The target is a DUF4440 domain-containing protein from Planctomycetota.

Target sequence: MNAILFKCNRLVRAAALLALVFLGACNARQAHPEIAVVLDDQVAAWNRGDLDGFMAGYWKNDDLTFETANGVTKGWQAVLERYRKRYATREQMGTLRFRDLVISRTGPDAAEASGRWEVRAADGRSSGHFYLTMRQIDGAWVIVKDRTTSD

Starting minibinder: VEEELEEMIEEAENLEIYIEYFYREWKEARDNGDSEEEVEKYGRKYRRYLRQFIETLREIREELERQLQ

Computed backbone of the complex, before any changes:
């Protein structure tokens, strides 16, 4: 962040230098790196075509829930299979990006995360919102409930 | 093209956050005498994001070189 402010003259984000590091509470990644990294790892895995790596962010348990307008899928394996059917090829997976990430700790082992998702694929762009319930289980932060919408 | 460069720079910024966080967690785990497993866990994460950061910087350099042509 700091070195980028120096180079990027865009300017509205002007500069406020070293003090901004201590205001990291307004940036979800700065405020909650141990949680945000789970989501950014998912994006990195998706973007290299690694669906198993993407699924590693989810609670590997039969009680995982994944909800969209098309219904609720329960269980880690069932969610993986739902993704495999929907995104059968690398081209269909496209490039995933998250934006406007917000993270709120609700307890020592509990958090909520939300933001916007965008997939750019050969056949166009799609986007929506996500709303995640996260827990720290066995020393790892994982998604236990995912509600995702499409625009 | 400039959108792609901005995305790469943003990725590098995010990776710096994770590098710093896991380096600190590694040091604390080692200094506190935490288990060898815990220390190694944080060390692996630190190295993982450091490698990703180096790769992202290489991609940024290649894109900048392409734009100068």
């Amino acid at each position: 962040m700091n070195a980028i402010l120096f180079k990027c003259n865009r300017l509205v984000r002007a500069a406020a230098l070293l003090a901004l590091v201590f205001l990291g509470a307004c940036n979800a990644r700065q405020a909650h790196p141990e949680i945000a990294v789970v989501l950014d790892d998912q994006v990195a895995a998706w973007n290299r075509g690694d669906l198993d790596g993407f699924m590693a962010g989810y609670w590997k348990n039969d009680d995982l829930t994944f909800e969209t307008a098309n219904g609720v899928t329960k269980g880690w394996q069932a969610v993986l299979e739902r993704y495999r059917k929907r995104y059968a090829t690398r081209e269909q997976m496209g490039t995933l990006r998250f934006r406007d990430l917000v993270i709120s700790r609700t307890g020592p082992d509990a958090a909520e995360a939300s933001g916007r998702w965008e997939v750019r694929a050969a056949d166009g762009r799609s986007s929506g919102h996500f709303y995640l319930t996260m827990r720290q289980i066995d020393g790892a932060w994982v998604i236990v409930k995912d509600r995702t919408t499409s625009d | 093209v400039e959108e792609e460069l901005e995305e790469m720079i943003e990725e590098a910024e995010n990776l710096e956050i994770y590098i710093e966080y896991f380096y600190r967690e590694w040091k604390e785990a080692r200094d506190n005498g935490d288990s060898e497993e815990e220390v190694e866990k944080y060390g692996r994460k630190y190295r993982r994001y450091l490698r990703q950061f180096i790769e992202t910087l290489r991609e940024i350099r290649e894109e900048l070189e392409r734009q100068l042509q």

Every structure and outcome here is a model's prediction, not a laboratory measurement.

## Design 1

The starting binder receives E7->I, D34->A and L64->I. E7, on its first helix, packs against the target's R97 and forms salt bridges with R97 and R120. D34, in a loop, and L64, on the second helix, make no lasting target contact.

Predicted affinity rises, making this the best design so far. I7 gives up the salt bridges but still rests on R97. A hydrophobic side chain may suit the arginine's aliphatic stem, though the other replacements could also contribute.

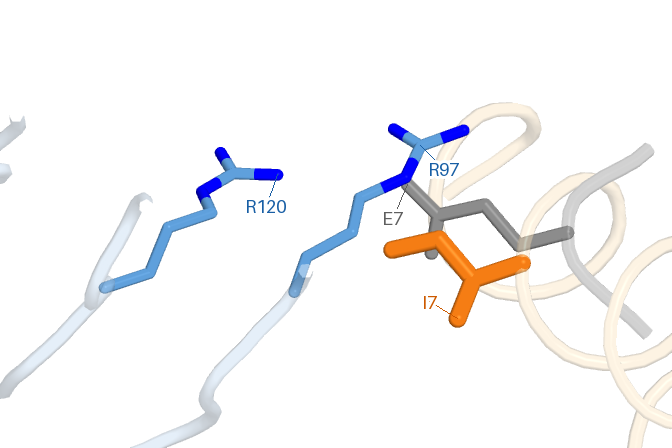
E7->I beside the target's R97 and R120, with the old side chain gray, the new one orange and target residues blue. Only one of the repeated predictions is pictured each time, with dashes for its possible hydrogen bonds; only those that persist from model to model count as bonds in the text.

## Design 2

Design 1 is given D31->K, Y49->K and E59->D. Only Y49, on the second helix, engages the target, packing against V37 and D41 and hydrogen bonding to D41.

Predicted affinity is essentially unchanged, so design 1 stays. K49 forms a salt bridge with the target's D41, which may compensate for the tyrosine's lost contacts.

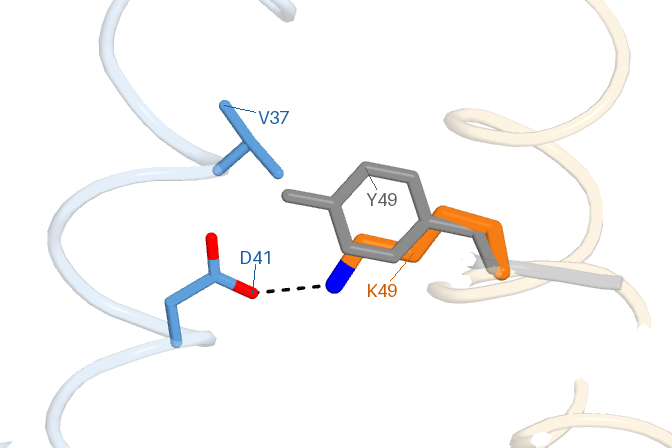
Y49->K with the target's V37 and D41.

## Design 3

Next come E3->D, Y18->F and Y49->F. In design 1, E3 pairs with the target's R97, R120 and R125, close to the like-charged E118. Y18 lies against the target's P33, A36, V37 and D40, hydrogen bonding to D40 and the A36 backbone. Y49 hydrogen bonds to the target's D41.

This design underperforms badly in silico and has no reliable pose. Phenylalanine keeps the ring but lacks tyrosine's hydrogen-bonding hydroxyl, and aspartate has less reach than glutamate. Any of these losses could matter.

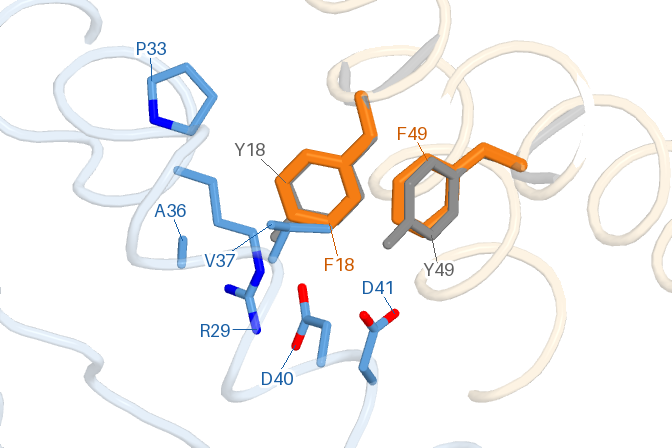
Y18->F and Y49->F overlaid on the earlier pose, near the target's A36, V37, D40 and D41.

## Design 4

I7->Y, N14->D and Y21->M all alter the first helix, where I7 touches the target's R97, N14 its R29, and Y21 its P33 and E34.

Predicted affinity falls sharply, and the binder cannot be placed with confidence. Losing an aromatic ring against the target's proline is one possible cause, but the replacements cannot be separated.

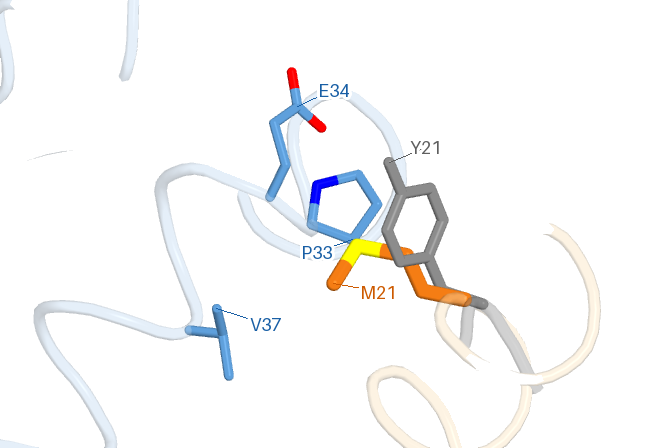
Y21->M overlaid on the earlier pose, with the target's P33, E34 and V37.

## Design 5

This design combines E3->Q, N14->D and F22->Q. E3 pairs with the target's arginine cluster, N14 rests on its R29, and F22 on its V37.

The set is predicted to destabilize the complex severely, leaving no trustworthy pose. Glutamine removes a charge at position 3 and puts a polar group at the hydrophobic position 22, both plausible costs. Design 1 remains the best design so far.

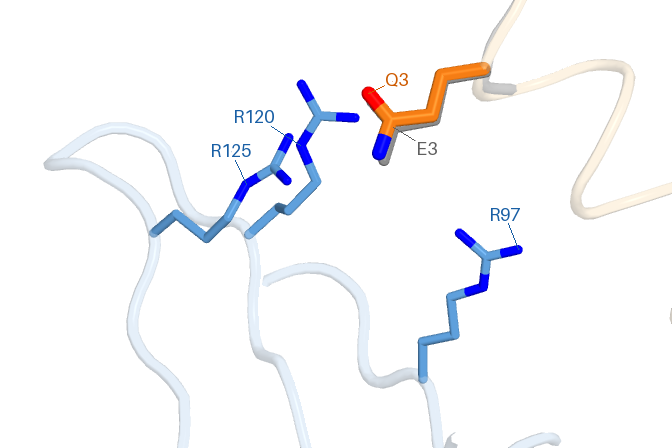
E3->Q overlaid on the earlier pose, facing the target's R97, R120 and R125.

## Design 6

The replacements are E10->Q, N14->Y and I17->V. E10 forms a salt bridge with the target's R97, N14 touches its R29, and I17 spans its R29 and Q30.

Predicted affinity falls, and the pose shifts. Y14 packs against R29 and hydrogen bonds to it, but Q10 holds R97 by a hydrogen bond alone, and the smaller V17 reaches only Q30. These losses may outweigh the new bond.

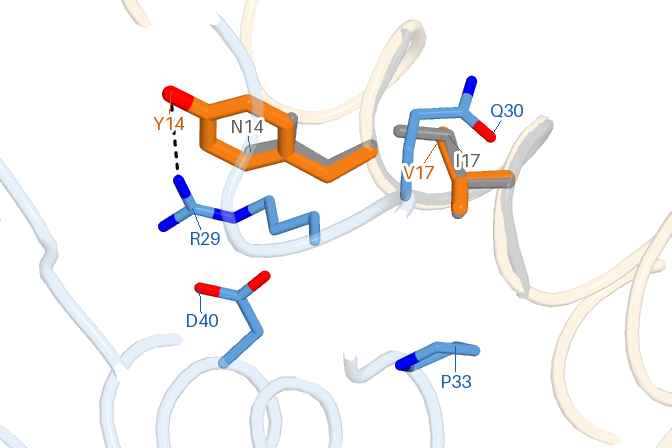
N14->Y and I17->V near the target's R29, Q30 and P33.

## Design 7

Design 1 now takes E2->S, E4->D and L50->K. These residues sit in the opening loop, first helix and second helix respectively, and none touches the target consistently.

The result outperforms design 1 in silico and becomes the best design so far. The binder repositions, and D4 forms a salt bridge with the target's R120, while S2 and K50 stay unengaged. The binder's E6 also gains a salt bridge with R97, and N14 a hydrogen bond to R29. The benefit may come from this overall fit to the target's arginines.

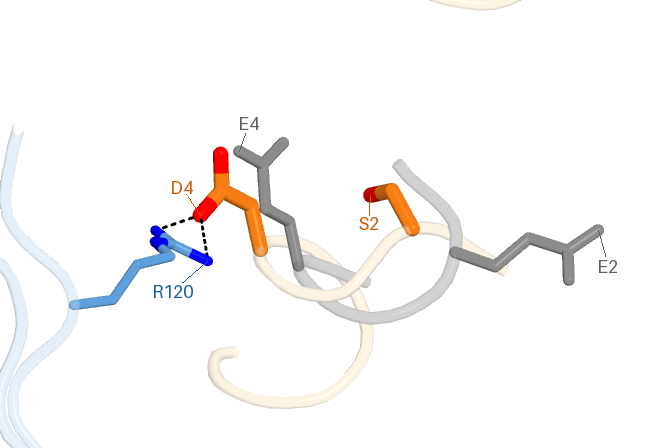
E4->D and E2->S, with the target's R120.

## Design 8

Design 7 receives E3->Q, I17->L and F22->Y. E3 now packs against the target's R120 and pairs with its R120 and R125. I17 contacts the target's R29 and Q30, and F22 its V37.

Predicted affinity drops steeply. In a shifted pose, L17 keeps the same partners and Y22 adds packing and a hydrogen bond to D41, but Q3 disengages. The lost salt bridges are the most visible cost, though not a proven cause.

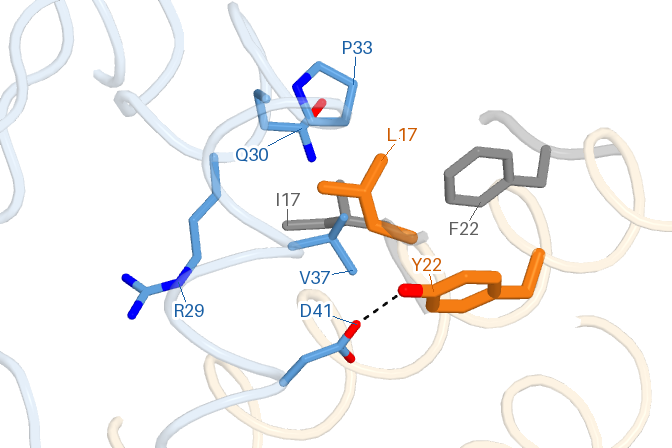
I17->L and F22->Y with the target's R29, Q30, V37 and D41.

## Design 9

E40->N, I54->A and R58->K change second-helix residues of the binder that have no regular target contact.

The design performs about like design 7 in silico and is not carried forward. The new side chains also stay clear of the target, which probably explains the tolerance.

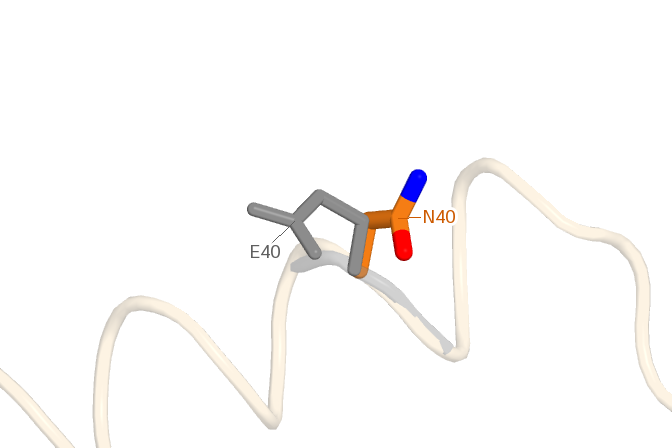
The binder's E40->N, with no target residue close enough to draw.

## Design 10

Here the binder takes R30->E, Y49->K and I54->A. R30 and I54 lie outside the interface, while Y49 contacts the target's V37 and D41.

Predicted affinity holds level, and design 7 stays. As in design 2, K49 forms a salt bridge with D41, suggesting that a positive charge can stand in for tyrosine here.

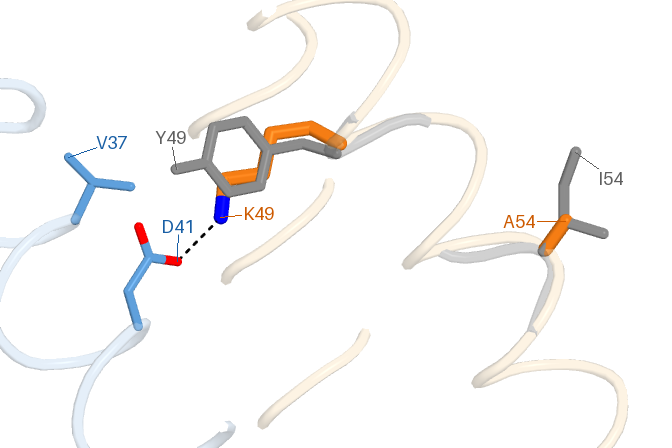
Y49->K and I54->A with the target's V37 and D41, the old binder overlaid on the new pose.

## Design 11

This design carries E10->M, E11->L and Y49->D. E10 pairs with the target's R97, E11 has no steady partner, and Y49 hydrogen bonds to the target's D41.

It falls far behind design 7 in silico, with no dependable pose. Methionine cannot form a salt bridge, and aspartate at position 49 would likely repel D41.

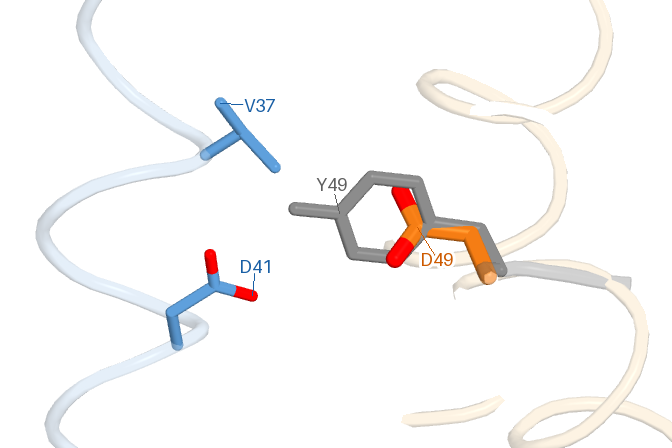
Y49->D overlaid on the earlier pose, beside the target's V37 and D41.

## Design 12

N14->A, I17->L and Y49->M are made together. N14 hydrogen bonds to the target's R29, I17 rests on its R29 and Q30, and Y49 engages its V37 and D41.

The combination is predicted to destabilize the complex greatly, and the binder moves. A14 only grazes R29 and D40, M49 retains V37 alone, and L17 keeps its partners. The lost hydrogen bonds may be responsible, although I17->L, shared with design 8, cannot be excluded.

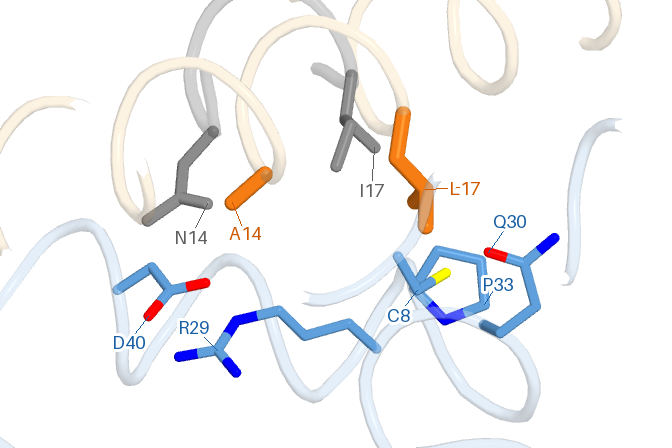
I17->L and N14->A near the target's R29, Q30 and D40.

## Design 13

E6->D, N14->Q and Y18->F each swap in a close chemical relative. E6 pairs with the target's R97, N14 hydrogen bonds to its R29, and Y18 to its A36 backbone and D40.

Predicted affinity plunges, and no convincing pose emerges. The changed lengths at positions 6 and 14 may misalign their polar groups. As in design 3, removing the Y18 hydroxyl is also a suspect.

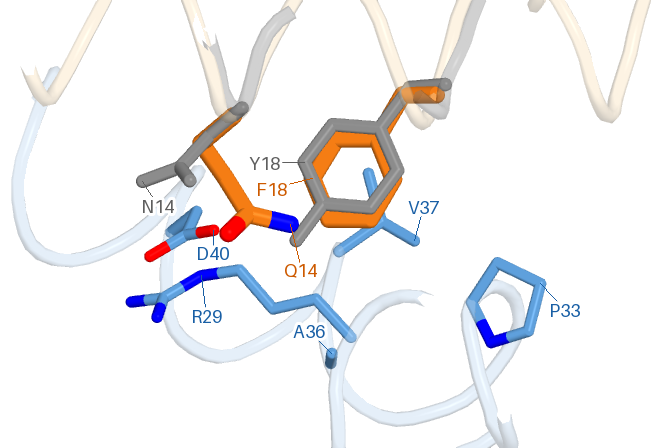
Y18->F and N14->Q overlaid on the earlier pose, with the target's R29, A36 and D40.

## Design 14

The set is E6->Q, Y18->D and Y21->L. E6 pairs with the target's R97, while the two tyrosines cover its helical surface from P33 to D40.

The design underperforms by a wide margin in silico, and its placement is uncertain. It sheds a salt bridge and both rings, and D18 would probably put a negative charge near the target's D40.

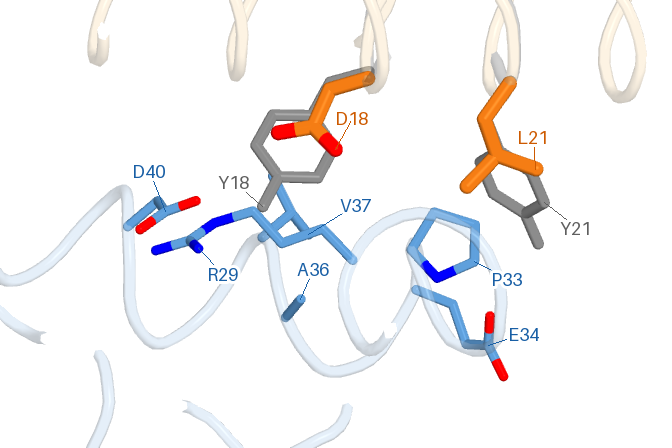
Y18->D and Y21->L overlaid on the earlier pose, near the target's P33, E34, V37 and D40.

## Design 15

Design 7 is altered by D4->E, F22->Y and E25->M. D4 pairs with the target's R120, F22 touches its V37, and E25 has no lasting contact.

Predicted affinity declines as the pose shifts. E4 preserves the salt bridge and M25 stays unengaged, but Y22 merely brushes E34 and V37. Looser packing may contribute here, although Y22 kept its V37 contact in design 8.

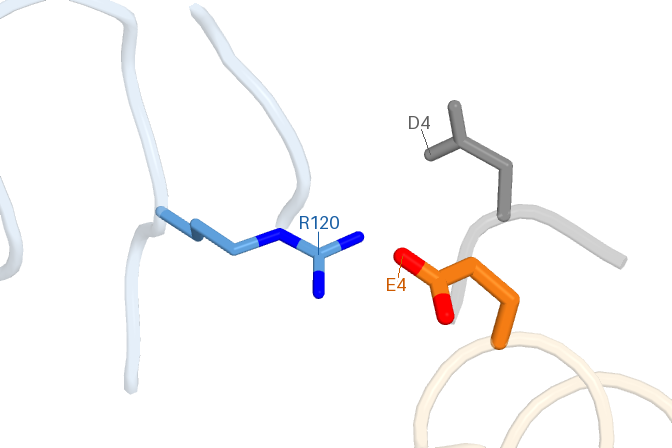
D4->E with the target's R120.

## Design 16

E38->T, Y46->H and R66->K fall on the binder's second helix, at positions with no consistent target contact.

There is no appreciable change in predicted affinity, so design 7 remains the best design so far. The pose moves, for reasons the contacts do not reveal, and none of the new residues engages the target.

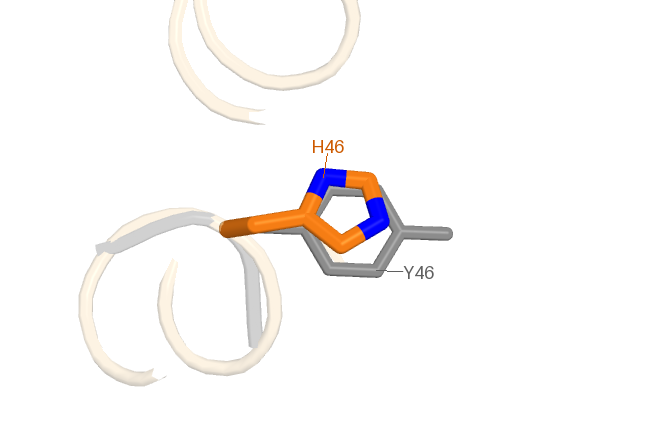
Y46->H, the old binder overlaid on the new pose, with no target residue close enough to draw.

## Design 17

The binder takes E10->Q, Y21->R and Y49->V. E10 pairs with the target's R97, Y21 lies on its P33 and E34, and Y49 on its V37 and D41.

These replacements are predicted to destabilize the complex markedly, and no pose is credible. Arginine could in principle pair with E34, but that may not offset losing two rings, the E10 charge and the hydrogen bond to D41.

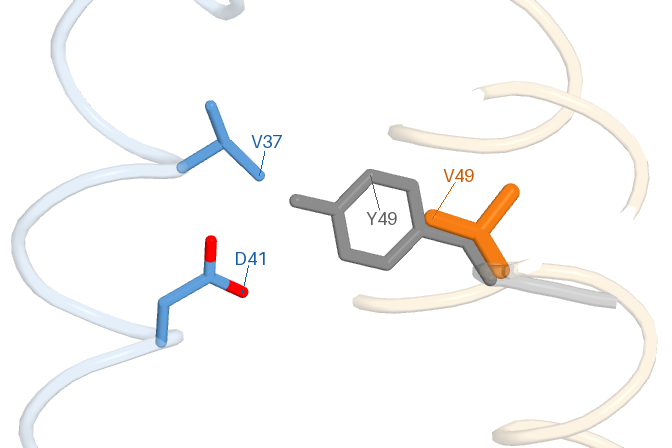
Y49->V overlaid on the earlier pose, with the target's V37 and D41.

## Design 18

E3->P, E11->D and F22->L are introduced. E3 pairs with the target's R120 and R125, E11 lacks a regular partner, and F22 rests on the target's V37.

Predicted affinity falls a long way, and the binder's position is unresolved. Proline removes the charge and may disturb the start of the helix, while leucine may cover V37 less well.

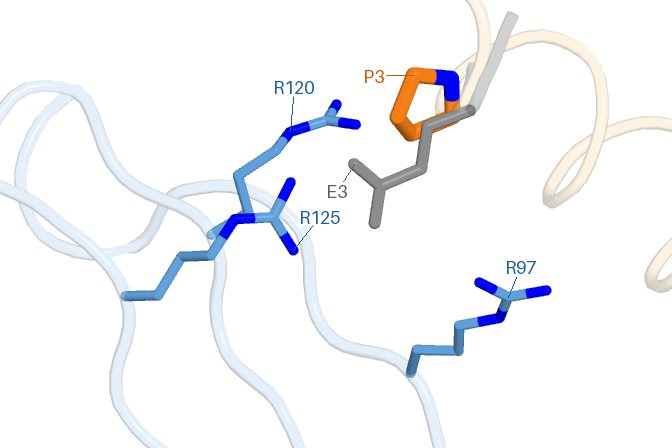
E3->P overlaid on the earlier pose, near the target's R97, R120 and R125.

## What the target wants

Design 7 is the best overall, with a confidently modelled interface and a predicted affinity far above the starting binder's. It carries E2->S, E4->D, E7->I, D34->A, L50->K and L64->I.

Final sequence: VSEDLEIMIEEAENLEIYIEYFYREWKEARDNGASEEEVEKYGRKYRRYKRQFIETLREIREEIERQLQ

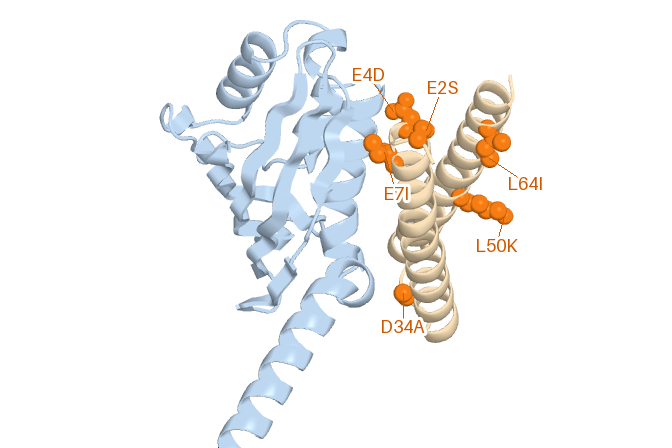
The final complex, with the target pale blue, the binder pale orange and side chains that differ from the start as orange spheres.

The predictions favor an acidic start to the binder's first helix, facing the arginines on the target's strands. E3 and D4 meet R120, E3 also reaches R125, and E6, E10 and the hydrophobic I7 engage R97. Further along, they favor asparagine at position 14 to hydrogen bond with the target's R29, and isoleucine at 17 against R29 and Q30.

The target's helical patch around P33 and V37 is best served by the binder's aromatic Y18, Y21 and F22, with Y18 also hydrogen bonding to D40 and the A36 backbone. Binder position 49 appears to need a partner for the target's D41, either tyrosine or lysine.

The predictions argue against neutralizing or shortening the glutamates at 3, 6 and 10, removing the tyrosine hydroxyls at 18 and 49, or placing acids opposite the target's D40 and D41. Positions away from the interface are generally more forgiving. Because replacements always came in groups, these preferences are inferred from patterns across designs.